User: The target is sporulation protein YabP from Bacillota: MEDKDFDGAEGHVVTITNREQVSIGGVIHVDSFDDQEIIVDTDLGTLNLKGEDLHIKQLSLDEGYLEVEGVVNSVAYSIRPKGRGERAKSLLERILR

The starting antibody Fv, numbered sequentially along its heavy chain (HC) and light chain (LC), is: VH: QVQLVQSGAEVKKPGASVKVSCKGSGYSFTGHNLHWVRQAPGQRLEWIGEINPKKGRTKYNQKFKGRVTLTVDISASTAYMELSSLRSEDTAVYYCARLNLESLGALDIWGQGTLVTVSS VL: DVVMTQSPLSLPVTPGEPASISCRSSQSLQYREGDNYLNWYLQKPGQSPQLLIYGASNRASGVPDRFSGSGSGTDFTLKISRVEAEDVGVYYCMQNVQRPYTFGQGTKVEIK

Backbone model:
């Protein structure tokens, strides 16, 4: 029986409610934060959350989960490899499929 | 072990400036904003401002408008607070403190404090 | 600015007895309909402040369970179920819901 009970690390999901609350799954690391901007590394890339009066409601790196409240202005991903090794490995994996 | 270690006590004359350092160790320095708080003798704690070490973005208590500057040297894992145009009422113990996101943005680790005495 | 008001300002206690400290804010510390951004600190003699409670009711790491926080909105309470000698010092409430962050006057707890 494989009930590992790690449902909090289900992968990357973003839920935005009323432009006032953002829930983010698949969080690996919080790179930067303040009341106007939060930058977080996720399973699927770096996510930039911009807004006003941002508050961190919950962060659990064990569960890979972040919840933010405030005025949400934008949520955006950057497209890039993190380093040369990661780029080369990802490219090889796609080619060998 | 997570620590914030501040520079030593300073004695200044009115009109001078002071720069207090705060060196972080035992944690990812750029992953936590740093805050500065002071406590004058017999007074409550008073928030001065904060800095996002990765972005350099600062917020200041307007009470100190134009007199306080917060900076960081990421390579040295060190934050600085400079307070200019010192007055006798600036005599206080100055603390740096680390913000912890997992504690809903509370200041979980504090430096030992730096006494700044302003006297003529 | 959010004004934080503590009561009492001086609290002599007998070891083993309970203690209760009140903190009131001039504005709600509840952000939207979520958490209350109210923290409690203890500053022991000659030391820097240490975090006891965050989010009104959550104990910080390493804080004994004799400390508990409660309240919401504008009225908050810190309780110590059985005061020990090491609990002496000045207790501060602090709000981090909006800048500038502000502290209460402090409550000096001492053994009588």

Reply: All structures and outcomes here are computed predictions, untested by experiment.

User: What does R to N at HC position 57 do to affinity for the target?

Reply: It lowers predicted affinity. HC R57 forms salt bridges with target D34 and E37 and rests against target Q36, whereas the variant cannot be placed reliably. A shorter, neutral side chain probably serves this acidic patch poorly.

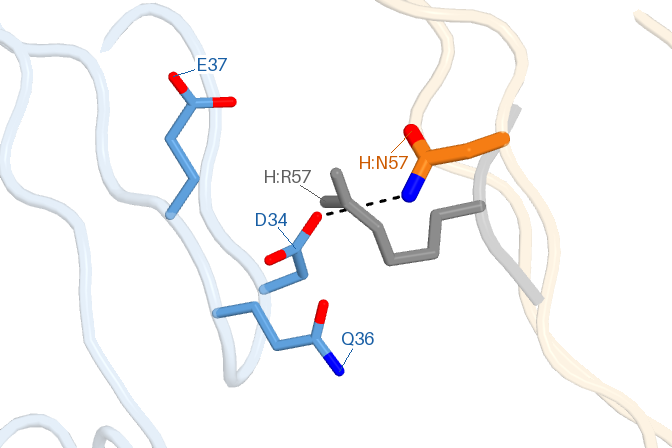
R to N at HC position 57, with the old side chain gray, the new one orange, and target D34, Q36 and E37 blue. In every panel, a dashed line is a polar contact in that particular model; the text counts only contacts that most of the models share.

User: Is the variant with E to D at LC position 33 and N to S at LC position 96 better, worse or the same as the parent sequence?

Reply: It is predicted to be worse. LC E33 has no stable contact and LC N96 only grazes target H55. The variant's binding mode is uncertain, and these contacts explain neither the decline nor which replacement causes it.

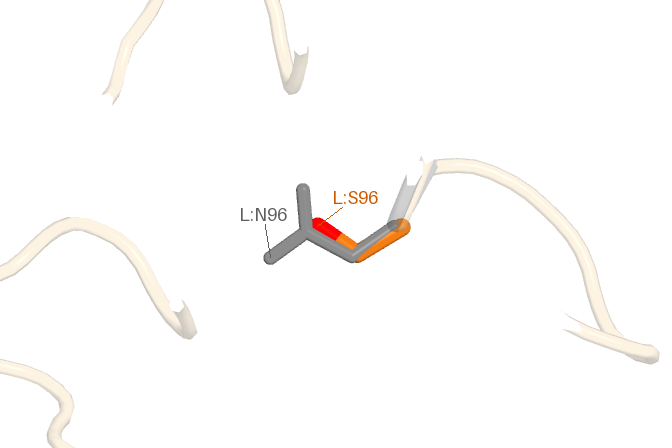
N to S at LC position 96, overlaid on the parent's pose, with no target residue near enough to draw.

User: Is binding worse or better with N to S at HC position 33?

Reply: Predicted binding is worse. HC N33 hydrogen-bonds to the backbone of target F33, and no dependable complex emerges with serine. Serine may be too short to supply a bond this parent relies on.

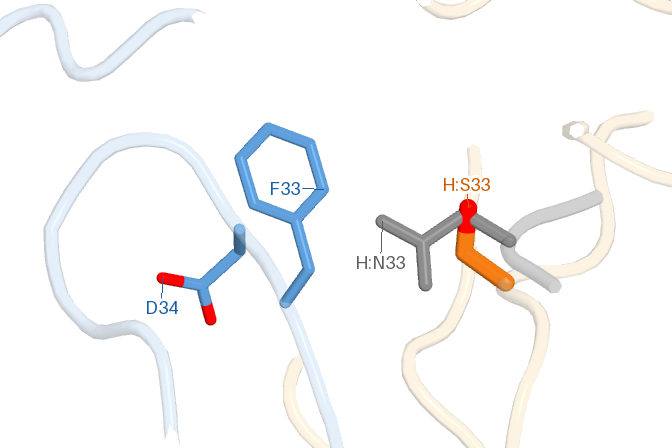
N to S at HC position 33, beside target F33 and D34.

User: Suppose someone changes K to D at HC position 55. Is that an upgrade?

Reply: No, a predicted downgrade. HC K55 makes a salt bridge with target E37, while the variant has no clear placement. Aspartate would put one negative charge near another, so repulsion is a likely cause.

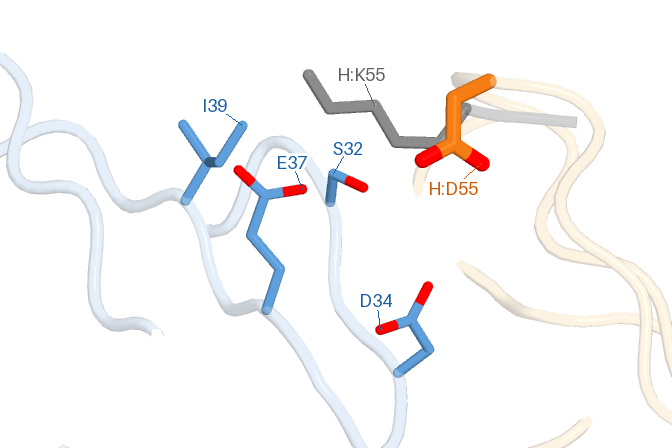
K to D at HC position 55, overlaid on the parent's pose, with target S32, D34, E37 and I39.

User: How does binding shift, if at all, with N to Q at HC position 52?

Reply: Modelled binding shifts downward. HC N52 hydrogen-bonds to target S32 and D34, and the variant's pose is unresolved. Glutamine keeps the amide, but its extra carbon may carry that group out of position.

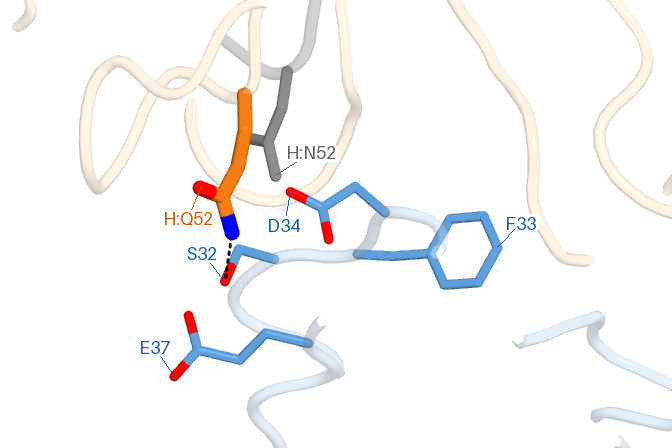
N to Q at HC position 52, near target S32, F33, D34 and E37.

User: Claim: G to S at LC position 34 improves on the parent sequence. Agree or disagree?

Reply: Agree, it is predicted to bind far better. In the first LC binding loop, G34 only brushes target K57 and E69. Serine lies against that lysine and hydrogen-bonds to the glutamate, so its small polar side chain plausibly helps seat the loop. This variant becomes the parent sequence.

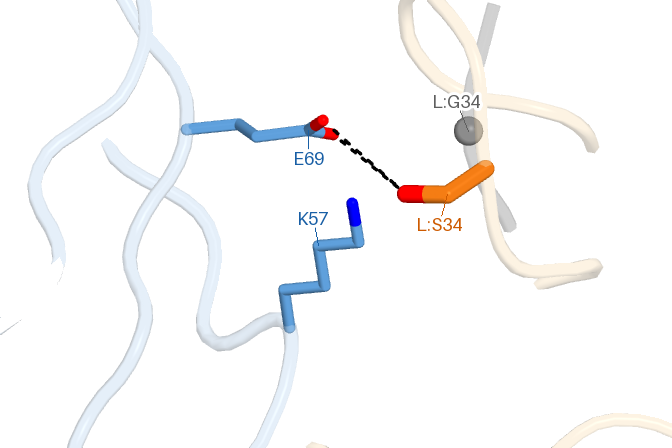
G to S at LC position 34, beside target K57 and E69.

User: What does R to Y at LC position 32 do to affinity?

Reply: It sharply lowers predicted affinity. LC R32 touches target E20, E69 and G70, forming a salt bridge with E20. With tyrosine, the complex cannot be modelled confidently, perhaps because these acidic surroundings need a positive partner.

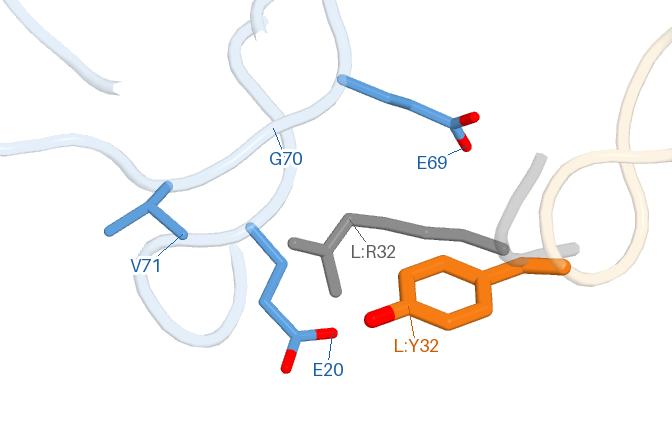
R to Y at LC position 32, overlaid on the parent's pose, with target E20, E69, G70 and V71.

User: Is binding better, worse or the same with S to R at HC position 28 and G to Y at HC position 105?

Reply: It is predicted to be better. HC S28 has no lasting contact, whereas arginine meets target H29 and pairs with target D31 and D41. In the third HC binding loop, G105 hardly reaches target I56, but tyrosine contacts target F33, H55 and I56 and hydrogen-bonds to the I56 backbone. Meanwhile, HC N33 trades its backbone bond to target F33 for packing, and HC N52 takes up that bond. Either replacement could drive the gain, and both enter the parent sequence.

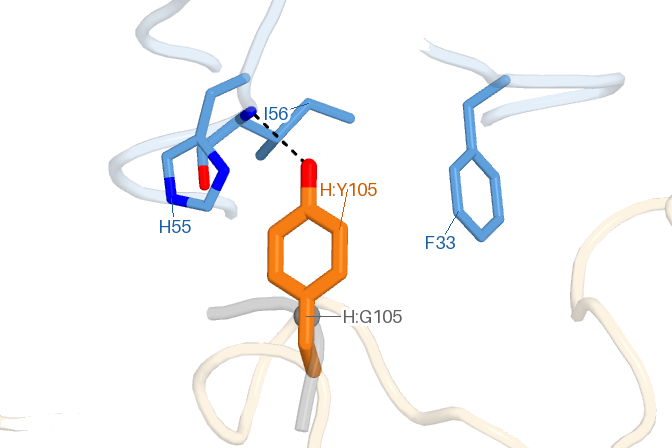
G to Y at HC position 105, with target F33, H55 and I56.

User: Is binding worse or better with R to T at HC position 28 and Y to A at LC position 31?

Reply: Computed binding is far worse. HC T28 loses the arginine's contacts with target H29, D31 and D41, and LC A31 loses the tyrosine's contact with target H55. Salt bridges and aromatic packing disappear together, so their costs cannot be separated.

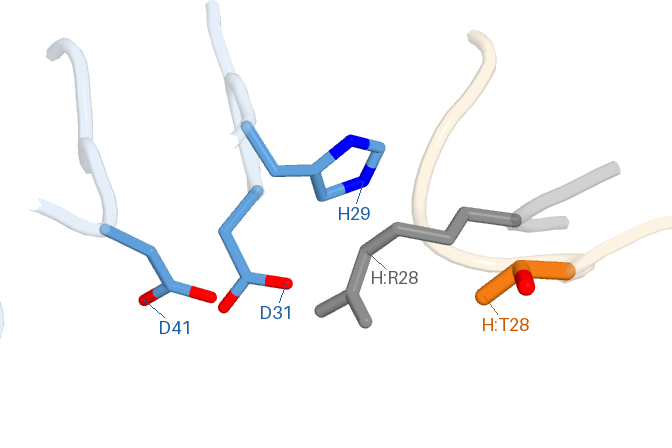
R to T at HC position 28, near target H29, D31 and D41.

User: Suppose someone changes R to S at HC position 28 and Y to I at HC position 105. Is that an upgrade?

Reply: No, a large predicted downgrade. HC S28 merely skims target H29 and makes no salt bridges. HC I105 touches only target F33, and its side chain cannot hydrogen-bond to the target I56 backbone. Both losses may contribute.

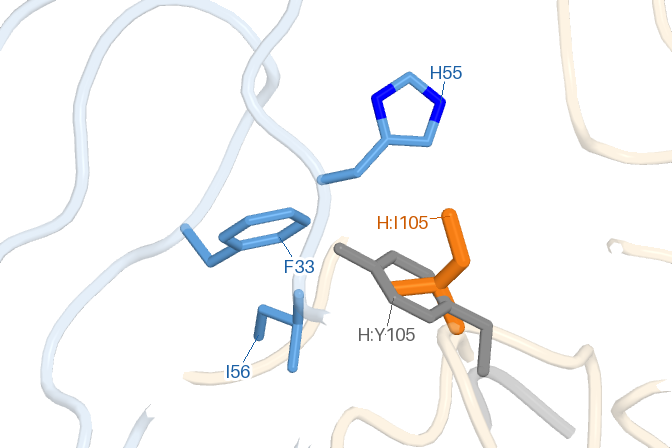
Y to I at HC position 105, with target F33, H55 and I56.

User: How does binding shift, if at all, with R to T at HC position 28 and Y to E at HC position 105?

Reply: Predicted binding shifts steeply downward. HC E105 keeps the tyrosine's packing partners and backbone bond, even adding a hydrogen bond to target H55, but HC T28 makes no consistent contact. That points toward the missing arginine, although placing a charge beside nonpolar target F33 and I56 could also be costly.

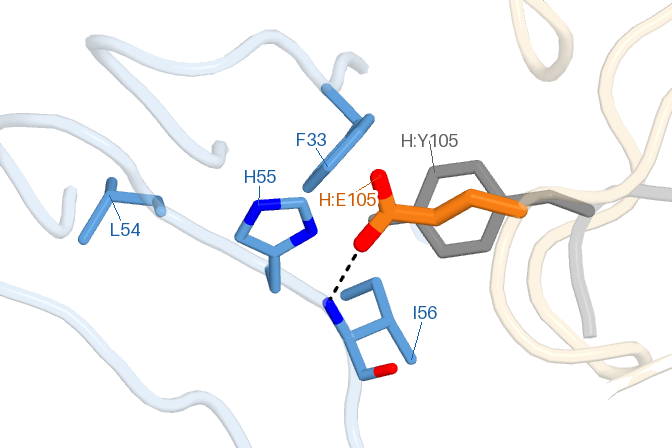
Y to E at HC position 105, with target F33, L54, H55 and I56.

User: Claim: N to Y at HC position 52 with R to M at LC position 32 improves on the parent sequence. Agree or disagree?

Reply: Disagree, it is expected to bind far worse. HC N52 hydrogen-bonds to target S32 and the F33 backbone, while tyrosine just leans on target F33 and D34. LC R32 here bonds to the target D53 backbone and pairs with target E69, which methionine scarcely reaches. Lost polar contacts on either chain could be responsible.

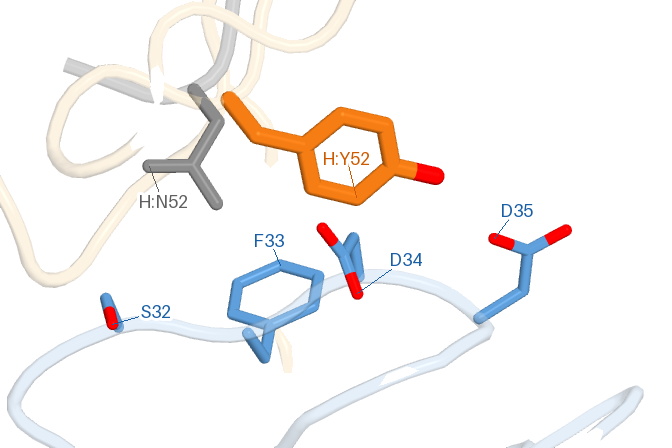
N to Y at HC position 52, near target S32, F33, D34 and D35.

User: What do N to S at HC position 33 and D to N at LC position 35 do to affinity?

Reply: They raise predicted affinity. LC D35 only grazes target K57, whereas asparagine, which can donate hydrogen bonds, bonds to its backbone. HC position 33 touches target F33 with either residue. Serine there hurts the starting design, but may be tolerated now that the asparagine no longer supplies a backbone bond. HC T30 also gains a bond to the target D31 backbone, while HC Y105 loses touch with target F33. Neither replacement earns sole credit, and both join the parent sequence.

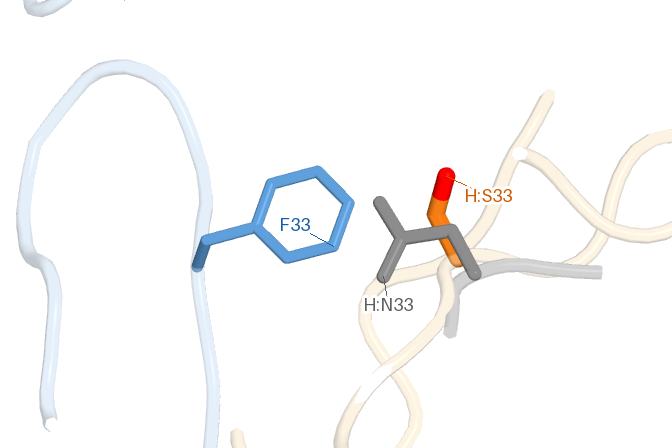
N to S at HC position 33, beside target F33.

User: Is the variant with E to K at HC position 102 better, worse or the same as the parent sequence?

Reply: It is predicted to be far worse. HC E102 lies against target L59 and L61 and hydrogen-bonds to the L61 backbone. Lysine retains only the L61 packing, and bonds elsewhere to the target D31 and F33 backbones vanish. This spot probably favors a hydrogen-bond acceptor, which lysine's side chain lacks.

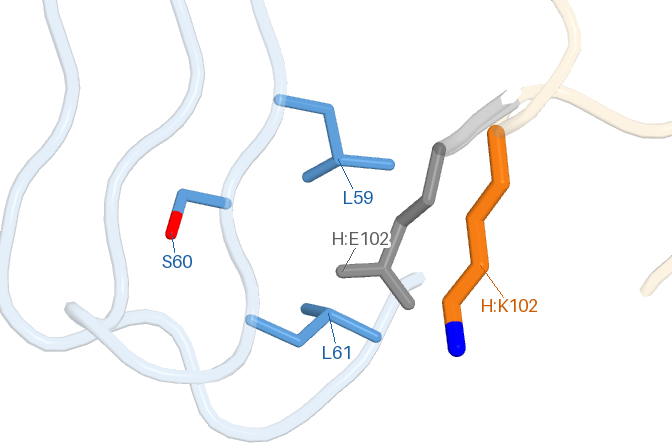
E to K at HC position 102, with target L59, S60 and L61.

User: Is binding worse or better with T to H at HC position 30 and L to Y at HC position 101?

Reply: Modelled binding is much worse. HC H30 bonds to the side chain of target D31 instead of its backbone. HC Y101 meets target V30, F33, I56 and L59 just as leucine does, so these contacts explain little. The larger ring may fit that hydrophobic patch poorly, since neighboring HC E102 loses its backbone bond, but neither replacement is isolated.

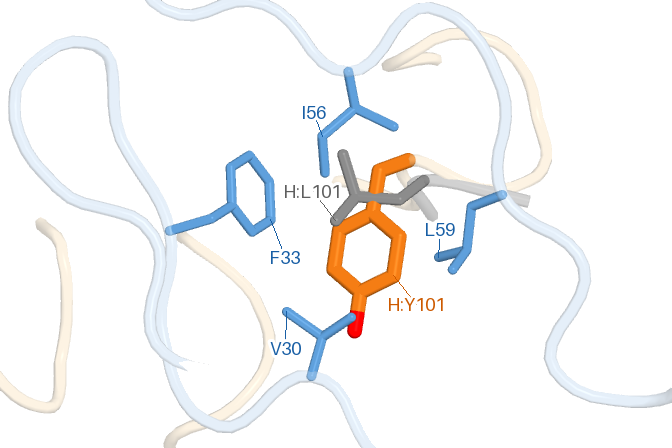
L to Y at HC position 101, among target V30, F33, I56 and L59.

User: Suppose someone changes only Y to I at HC position 105. Is that an upgrade?

Reply: No, a predicted downgrade. Isoleucine contacts target F33 and I56 but gives up the tyrosine's H55 contact and I56 backbone bond, so nonpolar packing alone seems insufficient. The drop is smaller than when HC R28 is also replaced, suggesting that the arginine matters, though the parents differ.

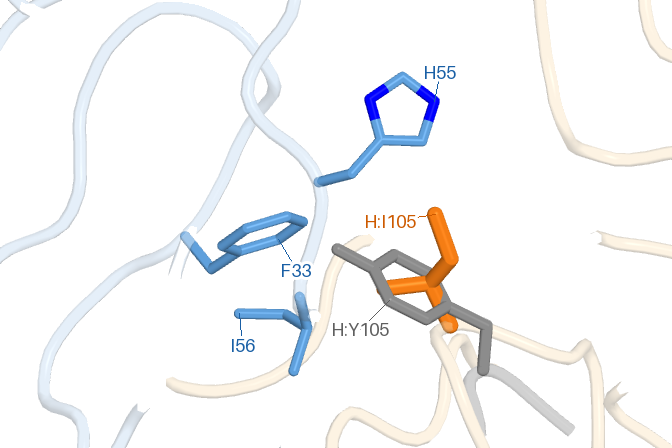
Y to I at HC position 105, beside target F33, H55 and I56.

User: How does binding shift, if at all, with Y to Q at HC position 105?

Reply: Predicted binding stays about level. Glutamine has the same packing partners as isoleucine, target F33 and I56, yet preserves the tyrosine's bond to the I56 backbone. That bond therefore seems more important than the ring. The parent sequence keeps tyrosine.

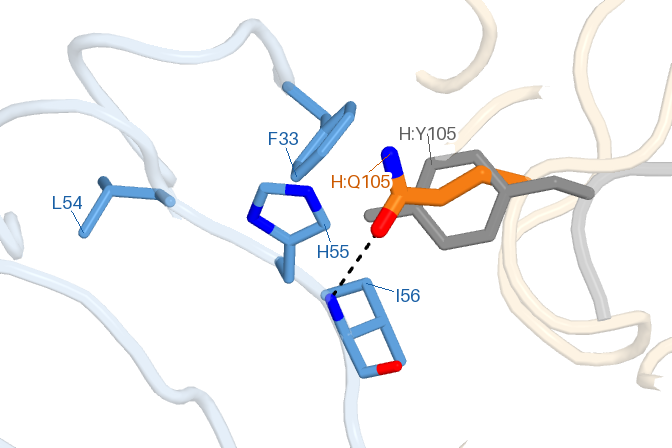
Y to Q at HC position 105, with target F33, L54, H55 and I56.

User: Claim: S to L at HC position 103 with Y to S at HC position 105 improves on the parent sequence. Agree or disagree?

Reply: Disagree, it is predicted to bind worse. Neither residue at HC position 103 steadily engages the target. HC S105 only brushes target F33 and I56, and is probably too short for the tyrosine's backbone bond, though an indirect effect of the leucine remains possible.

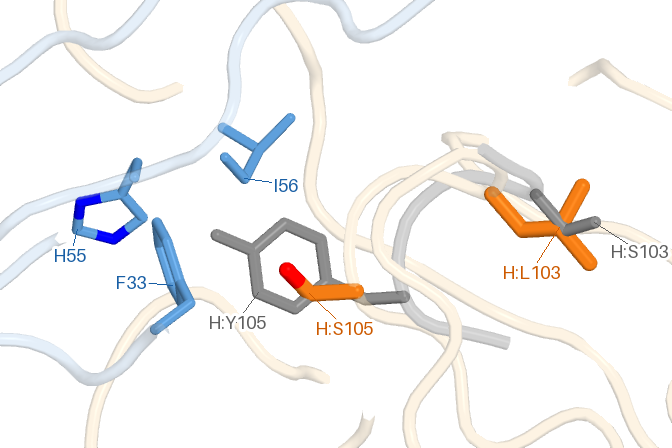
Y to S at HC position 105 and S to L at HC position 103, with target F33, H55 and I56.

User: Which design is best overall?

Reply: The best carries S to R at position 28, N to S at position 33 and G to Y at position 105 in the HC, plus G to S at position 34 and D to N at position 35 in the LC. It has a confidently modelled interface and is predicted to bind far better than the start.

Its sequence is: VH: QVQLVQSGAEVKKPGASVKVSCKGSGYRFTGHSLHWVRQAPGQRLEWIGEINPKKGRTKYNQKFKGRVTLTVDISASTAYMELSSLRSEDTAVYYCARLNLESLYALDIWGQGTLVTVSS VL: DVVMTQSPLSLPVTPGEPASISCRSSQSLQYRESNNYLNWYLQKPGQSPQLLIYGASNRASGVPDRFSGSGSGTDFTLKISRVEAEDVGVYYCMQNVQRPYTFGQGTKVEIK

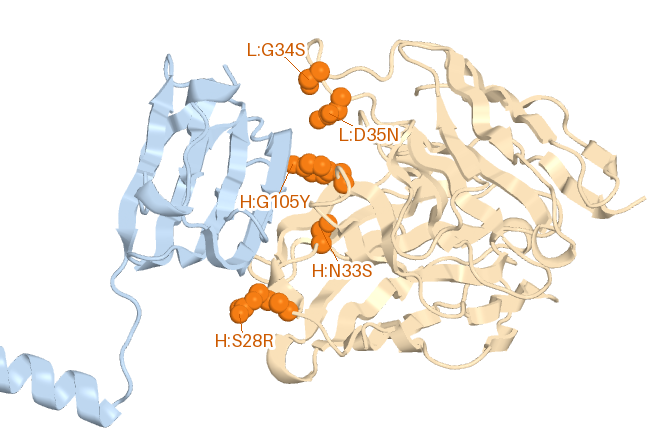
The whole final complex, with the target pale blue, the binder pale orange and side chains that differ from the start as orange spheres.

User: What does this target want from a binder?

Reply: The predictions favor positive side chains along the target's acidic stretch: HC R28 facing target D31, and HC K55, R57 and K59 facing target D34, D35 and E37. They also favor keeping aliphatic HC L101 against target V30, F33, I56 and L59.

Side chains that hydrogen-bond to the target's backbone are a recurring preference: HC N52 to target F33, HC E102 to target L61, LC N35 to target K57, and tyrosine or glutamine at HC position 105 to target I56. Aromatic LC Y31 and Y37 contact target H55. Single replacements also support LC S34 and R32, although neither has a steady contact in the final model.

The predictions argue against removing or reversing the positive charges, enlarging HC N52, putting lysine at HC position 102, or using a nonpolar residue at HC position 105. Less certainly, because the evidence comes from paired replacements, they disfavor a short or acidic side chain at HC position 105 and a bulky ring at HC position 101.